Q: The target is a BclA C-terminal domain-containing protein: MGMKTIGRFTYDNATVSAVAAGEAIPVPNITVSTGCISCDGKNITINKPGVYEILCNFTFTATATGPIETQMYRGGNPIPGAHAVDTATTIGNYTSQAFHAVVTVPCNAPQAIINVKANYDTSVRVANIIVIKVA
The starting antibody Fv is: VH: EVQLVESGGGLIQPGGSLRLSCAASGLSIRYNFISWVRQAPGKGLEWVSVIRHLAKDLYADSVKGRFTISRDNSKNTLYLQMNSLRAEDTAVYYCARFTLESASWGQGTLVTVSS VL: DIQMTQSPSSLSASVGDRVTITCQASQDITSSVNWYQQKPGKAPKLLIYDASRLATGVPSRFSGSGSGTDFTFTISSLQPEDIATYYCQQSYNSPRTFGQGTRLEIK

A model of the two together, with the target as the first chain:
């Protein structure tokens, strides 16, 4: 009977976390971590082959008007479709974004490093990233 | 369009004080992380200080205790108060704002610390 | 603070040459490195962000690579207008620190 492979990494604090544009959004609280999934506080490392579903949601403030984007990266490359864009009209108000990815970690390159970055400076109220091995 | 314009540079004697200004347009000083970066003549870029939204201001060790970063949100202007100036503080001082895909720099203002 | 060690400090090359500049971070910074060009009397200009991504309007002869601690910036075919000093900058943590710079000259 095998243990399920799942990781859940969060930031959830009324005291917001200041995050510079292009810095990975911090998820320092490890609420679930089994098997081959670890996190250094902002980068999630998957160390075993498989197919993984990655789910995330964020609540943060807009620091500029116009499109505010978060994007999931694998090893510094954007994962297609794993992003969200909100058009901000009021600086300082909360906005929320959620998106998903499926990532294949092949046997011949059995590691993936996952993080999420915003295009502008932001103040994070909630960050939540869940990684589930589905195959 | 983001514009940053530094002013307040000049010639000052060692031990003196000077306040630099960075007037911003096209972005809000209140919510953005804005840095002072300096460049001594013929030398490289050196980070000096950063003001951050809802987080502690940071300073390079070489200026800590002598320089103070601040802002006036109503004027959308960043300041660098430089006290106890030394010859090694001689540099062009830039204010800069970074996004993921871009960087905005002012033209720089020269500070010369000389007897 | 994260230290960025850049080499070489200066470089002479001919028009059409391939130019390579390296930068080493004092810790693993994943892909979080930017490259800037600075011409005399001007503010720095961003060329490459996130190790390998070309900034808007930057010619394709400029490129970057690397991850972890070791990063490389390349000009595939040097042009006369590429005379400048080049800097790496880490974007992994605040404060965003710079390498020492590489002054590039044409022979």
């Amino acid at each position: 009977m095998g243990m399920k492979t799942i990781g859940r990494f969060t930031y959830d604090n009324a005291t917001v976390s200041a995050v510079a544009a292009g810095e990975a959004i911090p998820v320092p609280n490890i609420t679930v971590s089994t098997g081959c999934i670890s996190c250094d506080g902002k980068n999630i490392t998957i160390n075993k082959p498989g197919v993984y579903e990655i789910l995330c949601n964020f609540t943060f403030t807009a620091t500029a008007t116009g499109p505010i984007e978060t994007q999931m990266y694998r090893g510094g490359n954007p994962i297609p479709g794993a992003h969200a864009v909100d058009t901000a009209t009021t600086i300082g108000n909360y906005t929320s974004q959620a998106f998903h990815a499926v990532v294949t970690v092949p046997c011949n390159a059995p590691q993936a490093i996952i993080n999420v970055k915003a295009n502008y400076d932001t103040s994070v109220r909630v960050a939540n990233i869940i990684v589930i091995k589905v195959a | 369009e983001v514009q940053l314009v530094e002013s307040g540079g000049g010639l000052i004697q060692p031990g003196g004080s000077l306040r630099l200004s960075c007037a911003a347009s096209g972005l809000s000083i209140r919510y953005n992380f804005i840095s002072w970066v300096r460049q001594a003549p013929g030398k490289g870029l050196e980070w000096v200080s950063v003001i951050r939204h809802l987080a502690k201001d940071l300073y390079a060790d070489s200026v800590k205790g002598r320089f103070t970063i601040s802002r006036d949100n109503s004027k959308n202007t960043l300041y660098l108060q430089m006290n106890s100036l030394r010859a090694e503080d001689t540099a062009v001082y830039y204010c800069a704002r970074f996004t993921l895909e871009s960087a905005s720099w002012g033209q720089g203002t020269l500070v010369t610390v000389s007897s | 603070d994260i230290q960025m060690t850049q080499s070489p400090s200066s470089l002479s090359a001919s028009v059409g040459d391939r130019v390579t500049i390296t930068c080493q971070a004092s810790q693993d910074i994943t892909s979080s490195v930017n490259w800037y060009q600075q011409k005399p009397g001007k503010a720095p200009k961003l060329l490459i962000y996130d190790a390998s991504r070309l900034a808007t309007g930057v010619p394709s002869r400029f490129s970057g690579s690397g991850s972890g601690t070791d990063f490389t910036f390349t000009i595939s075919s040097l042009q006369p207008e590429d005379i400048a000093t080049y800097y790496c900058q880490q974007s992994y943590n605040s404060p965003r620190t710079f390498g020492q710079g590489t002054r590039l000259e044409i022979k």
Where do they meet?

A: The heavy chain covers target residues around A18 to G22, T63, I91 and N119 to D121. The light chain reaches target K42, N43, P78 and K117. Numbering runs sequentially along each chain. All structures are computer models, and every effect on binding is predicted from them rather than measured.

Q: Round 1 changes heavy-chain Y to H at position 31 and light-chain T to I at 30. The tyrosine rests against target T63, I91 and G92, and the threonine grazes N43. What happens?

A: The result is a much better predicted binder and becomes the reference, the design that later mutations build on. H31 keeps target T63 and I91 and trades G92 for A64, while heavy-chain N32 loses a hydrogen bond to target T63. I30 settles against target N43, G75 and I113. Added nonpolar contact may help, though neither mutation is tested alone.

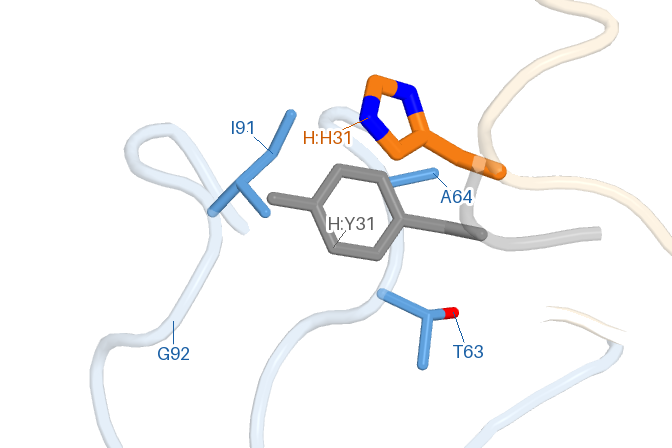
Heavy-chain Y to H at 31 near target T63, A64, I91 and G92, with the old side chain gray, the new orange and the target blue. The close-ups each come from a single predicted structure, whose polar contacts are dashed; the text counts only contacts that most of the models share.

Q: Round 2 makes heavy-chain L to E at 54 and E to F at 101, plus light-chain S to T at 94. L54 touches target V16, E101 has no lasting contact, and S94 hydrogen-bonds to target E23.

A: Computed binding goes up, and all three carry forward. F101 lies against target N119 and Y120, plausibly supplying useful new packing. T94 retains the hydroxyl and the bonds to target E23. E54 only skims target V16, and light-chain I30 leaves target N43.

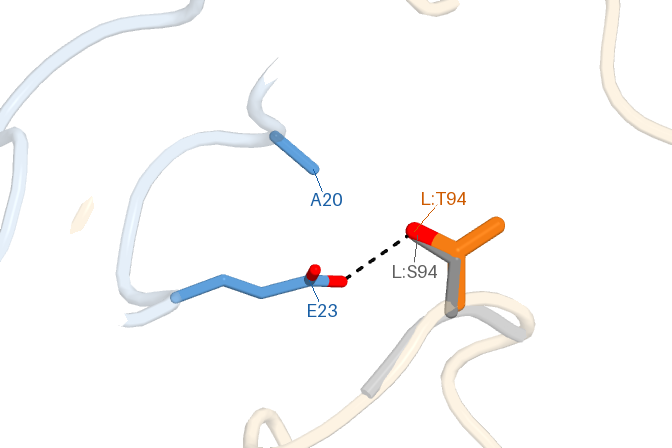
Light-chain S to T at 94, with target A20 and E23.

Q: What about round 3, heavy-chain D to P at 57 and light-chain S to A at 31? D57 has no regular partner, and S31 brushes target G76 and K117.

A: A predicted gain, so this is the new reference. P57 stays off the target too, and A31 just grazes target G76. The contacts don't explain the improvement.

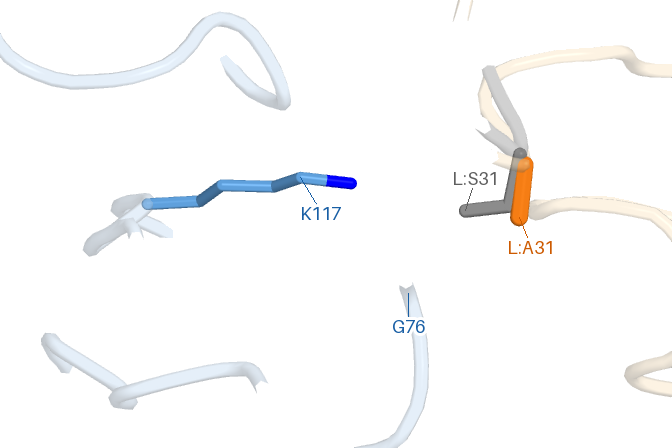
Light-chain S to A at 31, with target G76 and K117.

Q: Round 4 takes heavy-chain P to D at 57, and light-chain I to T at 30 and A to S at 31. P57 is contact-free, I30 now rests on target G75, and A31 skims G76.

A: Computed binding goes down sharply, and the reference stands. S31 hydrogen-bonds to the target G76 backbone, but T30 makes only faint contacts and light-chain Y92 loses its hold on target K42. The loss outweighs round 3's gain, hinting that isoleucine at 30 matters too.

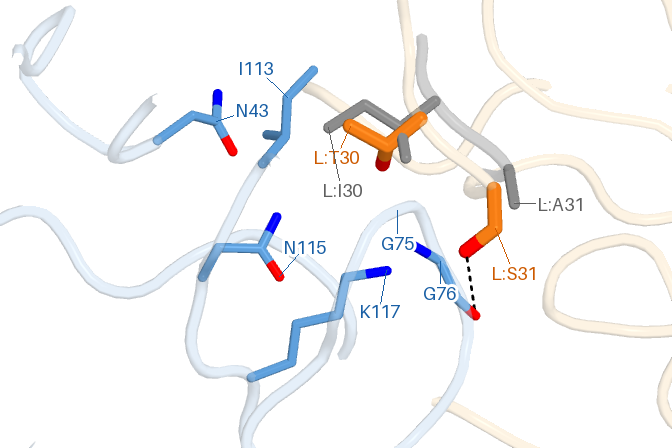
Light-chain I to T at 30 and A to S at 31, with target N43, G75, G76, I113, N115 and K117.

Q: Round 5 changes heavy-chain N to D at 32 and F to R at 98. In the reference, N32 again bonds to the target T63 backbone, and F98 lightly touches target A21 and D121.

A: This is a far poorer predicted binder and is dropped. No reliable bound arrangement emerges, so reasons are tentative. Aspartate lacks asparagine's hydrogen-bond donor, and F98 may support its own loop.

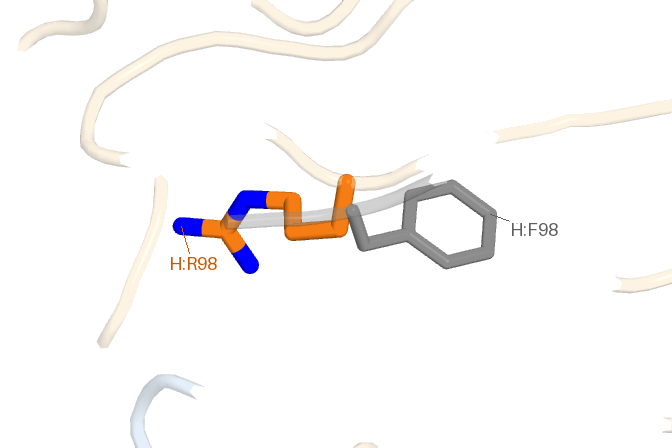
Heavy-chain F to R at 98, laid onto the reference pose, with no target residue near enough to draw.

Q: In round 6, heavy-chain R goes to Y at 97 and light-chain R to K at 53. The first grazes target A64 and Y120, the second P78.

A: The pair is predicted to be harmless, but no improvement, so it isn't kept. Y97 brushes target Y120 and D121, and K53 brushes G76 and P78. Heavy-chain N32 gains contacts with target T63 and D121 while heavy-chain H53 loses its bond to target S123, perhaps an even trade.

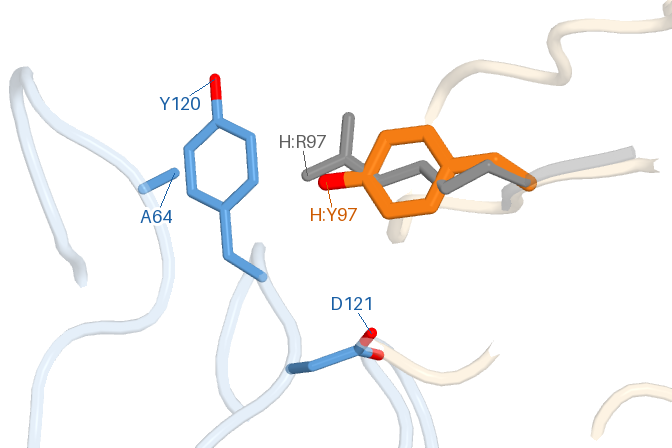
Heavy-chain R to Y at 97, with target A64, Y120 and D121.

Q: Round 7 makes heavy-chain F to L at both 33 and 98, and L to Y at 100. F33 covers target A18, V19, A20 and D121, with a backbone bond to D121. F98 makes its light contacts. L100 sits against target G22 and N119, bonding to N119 backbone to backbone.

A: A large predicted loss, leaving the reference unchanged. The model cannot place the antibody with confidence. Leucine may not replace the broad ring at 33, or tyrosine may fit badly at 100, but the effects can't be separated.

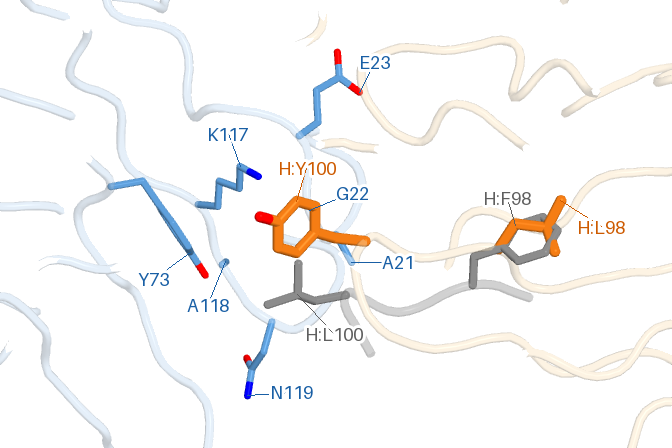
Heavy-chain L to Y at 100 and F to L at 98, laid onto the reference pose, with target A21, G22, E23, Y73, K117, A118 and N119.

Q: Round 8 changes those same phenylalanines, heavy-chain F to E at 33 and F to G at 98, along with light-chain S to N at 32, where serine skims target K117.

A: The set is predicted to be very harmful and is discarded. The bound position is again uncertain. Glutamate would put a charge on a largely nonpolar patch beside acidic target D121, and glycine could loosen the loop.

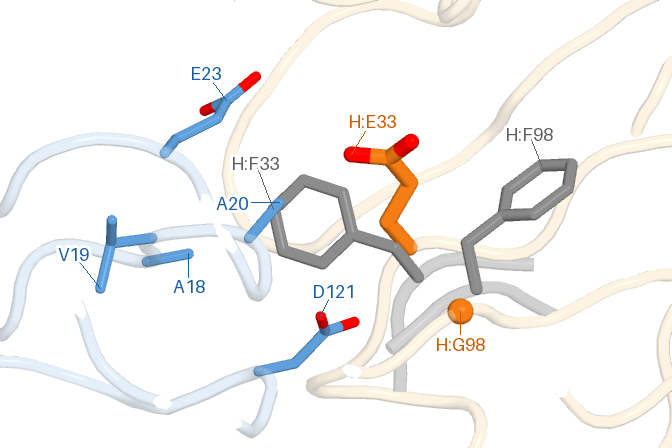
Heavy-chain F to E at 33 and F to G at 98, with target A18, V19, A20, E23 and D121.

Q: How does round 9 fare, with heavy-chain H to Y at 31 and F to R at 101? H31 touches target T63 and I91, and F101 touches N119.

A: Computed binding holds about level, and the reference stays. Y31 regains target G92, and R101 forms a salt bridge with target E69, which may offset the lost packing. Unless the two mutations cancel, round 1 probably owes more to its isoleucine than its histidine.

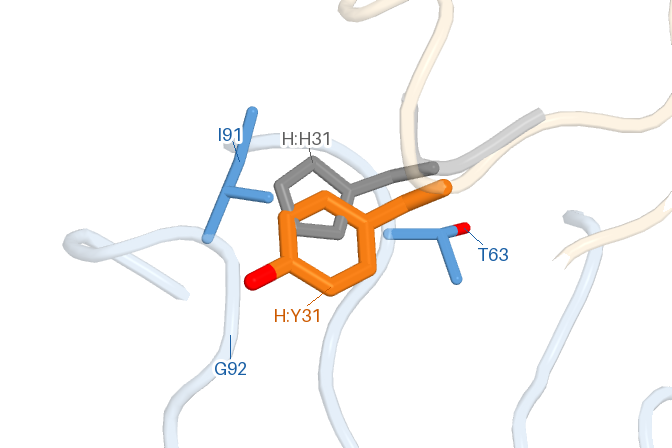
Heavy-chain H to Y at 31, with target T63, I91 and G92.

Q: Round 10 makes heavy-chain F to S at 33, over the target's A18 to A20 stretch, and L to R at 100, against target G22 and N119.

A: It is a much poorer predicted binder and is set aside. Both backbone bonds survive, and R100 even adds hydrogen bonds to target Y73 and N119. S33, however, loses all the ring's packing, suggesting that extra polar bonds cannot replace that nonpolar cover.

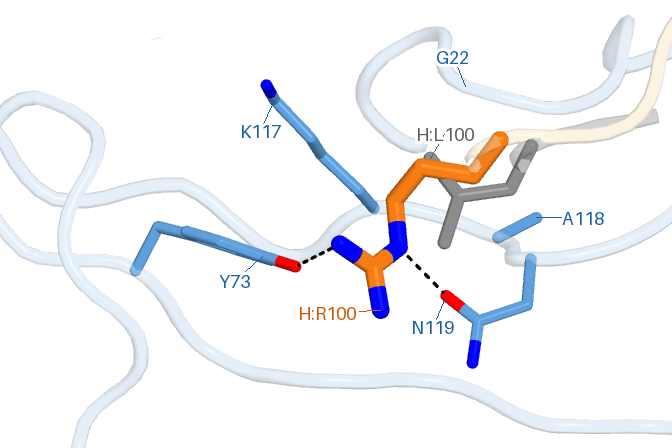
Heavy-chain L to R at 100, with target G22, Y73, K117, A118 and N119.

Q: Round 11 changes light-chain A to V at 31, R to S at 53 and Y to Q at 92. A31 and R53 graze target G76 and P78 respectively. Y92 lies along target K42, bonds to it through the backbone, and hydrogen-bonds to N43.

A: Computed binding goes down, so none is kept. V31 presses closer to target G76, S53 loses contact, and Q92 retains only the backbone bond. Losing the tyrosine's packing and its bond to target N43 is a likely cost.

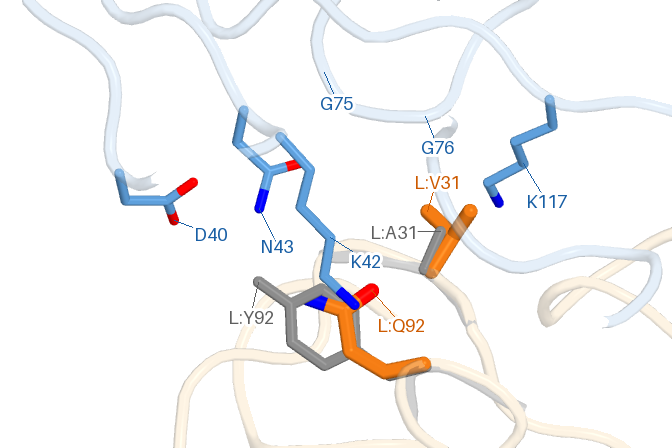
Light-chain Y to Q at 92 and A to V at 31, with target D40, K42, N43, G75, G76 and K117.

Q: Round 12 pairs heavy-chain E to D at 54, which skims target V16, with light-chain D to R at 50, which forms a salt bridge with target K117.

A: A predicted loss, and the reference holds. D54 has no steady partner. R50 reaches target Y73 and the G76 backbone, but the salt bridge is gone, and a positive charge near lysine probably hurts. Heavy-chain N32 also loses its bond to target T63.

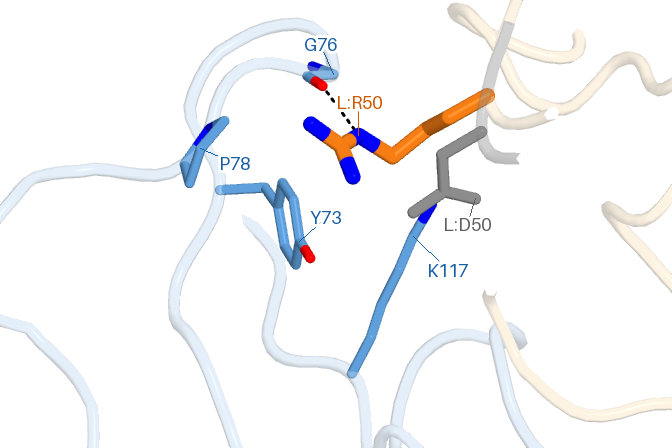
Light-chain D to R at 50, with target Y73, G76, P78 and K117.

Q: Round 13 makes heavy-chain F to E at 101, and light-chain R to S at 53 and Y to D at 92. The old residues meet target N119, P78 and the K42–N43 pair, respectively.

A: The combination is predicted to be harmful and isn't adopted. E101 and S53 are out of contact, and heavy-chain N32's bond lapses. D92 keeps the backbone bond and adds a salt bridge to target K42, apparently too little to repay the lost aromatic contacts.

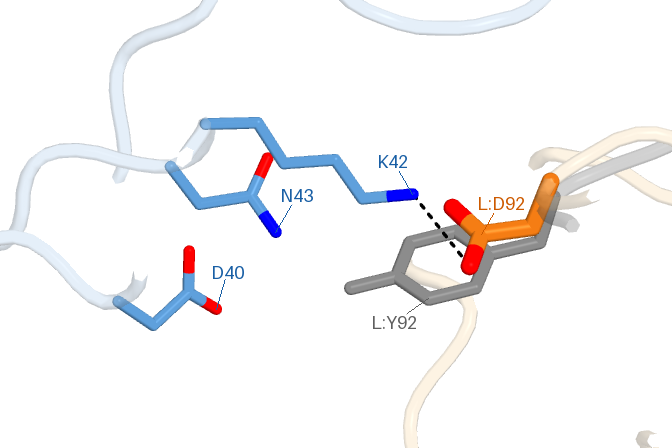
Light-chain Y to D at 92, with target D40, K42 and N43.

Q: Round 14 changes light-chain D to Q at 50 and T to V at 94, the partners of target K117 and E23.

A: This poorer predicted binder does not replace the reference. Q50 hydrogen-bonds to target K117 and the G76 backbone but has no charge. V94, lacking a hydroxyl, merely brushes target A20 and E23. Heavy-chain R52 gains contacts while heavy-chain N32 and H53 lose bonds. The missing charge and hydroxyl may both count.

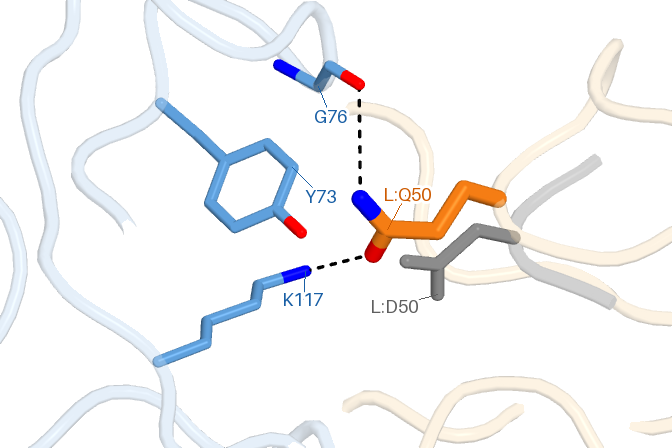
Light-chain D to Q at 50, with target Y73, G76 and K117.

Q: Round 15 makes light-chain R to P at 53, S to Q at 91 and Y to L at 92. R53 grazes target P78, S91 grazes G22 and E23, and Y92 holds K42 and N43.

A: Computed binding goes down, and the mutations are left behind. P53 loses contact, Q91 stays marginal, and L92 keeps only its backbone bond. Light-chain I30 gains target I113, while heavy-chain N32 loses its bond. Tyrosine again looks valuable, though every substitution at 92 comes with one at 53.

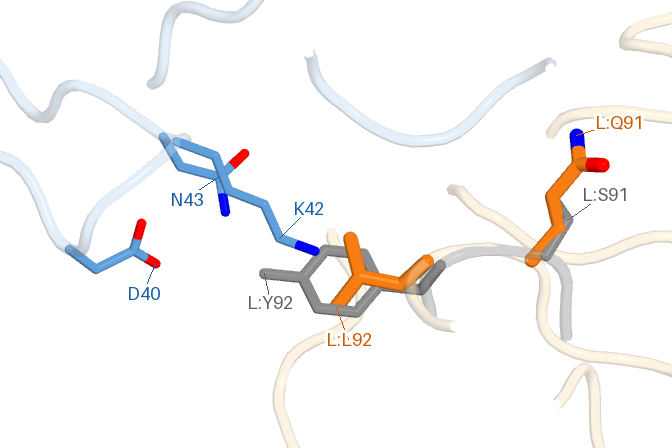
Light-chain Y to L at 92 and S to Q at 91, with target D40, K42 and N43.

Q: Which design is best overall?

A: The round 3 design, a far better predicted binder than the start, with a confidently modelled interface. It carries heavy-chain H31, E54, P57 and F101, and light-chain I30, A31 and T94. Its sequence is: VH: EVQLVESGGGLIQPGGSLRLSCAASGLSIRHNFISWVRQAPGKGLEWVSVIRHEAKPLYADSVKGRFTISRDNSKNTLYLQMNSLRAEDTAVYYCARFTLFSASWGQGTLVTVSS VL: DIQMTQSPSSLSASVGDRVTITCQASQDIIASVNWYQQKPGKAPKLLIYDASRLATGVPSRFSGSGSGTDFTFTISSLQPEDIATYYCQQSYNTPRTFGQGTRLEIK

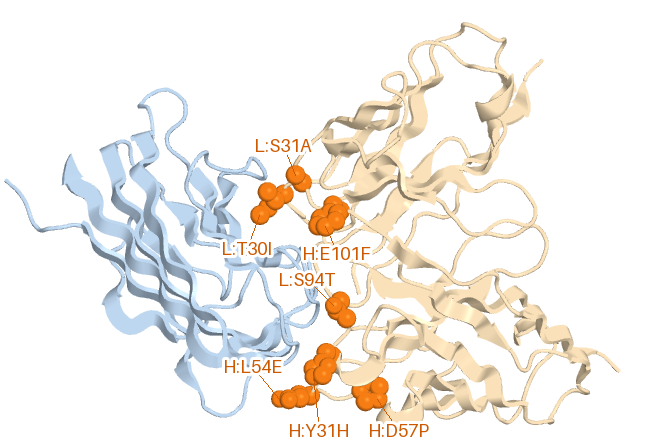
The whole final complex, target pale blue and binder pale orange, with side chains that differ from the start as orange spheres.

Q: What does this target want from a binder?

A: Mutations always come in groups here, so each preference is an inference. On the heavy chain, the predictions favor an aromatic ring at 33 over target A18 to A20, leucine at 100 against target G22 and N119, and keeping N32 and F98. Heavy-chain 31, 97 and 101 look more flexible.

On the light chain, they favor nonpolar isoleucine at 30 by target G75, an acid at 50 for target K117, tyrosine at 92 for target K42 and N43, and a hydroxyl at 94 for target E23. They disfavor shrinking or charging heavy-chain 33, replacing heavy-chain F98, removing the negative charge at light-chain 50, and giving up the rings at heavy-chain 33 or light-chain 92 for extra polar bonds.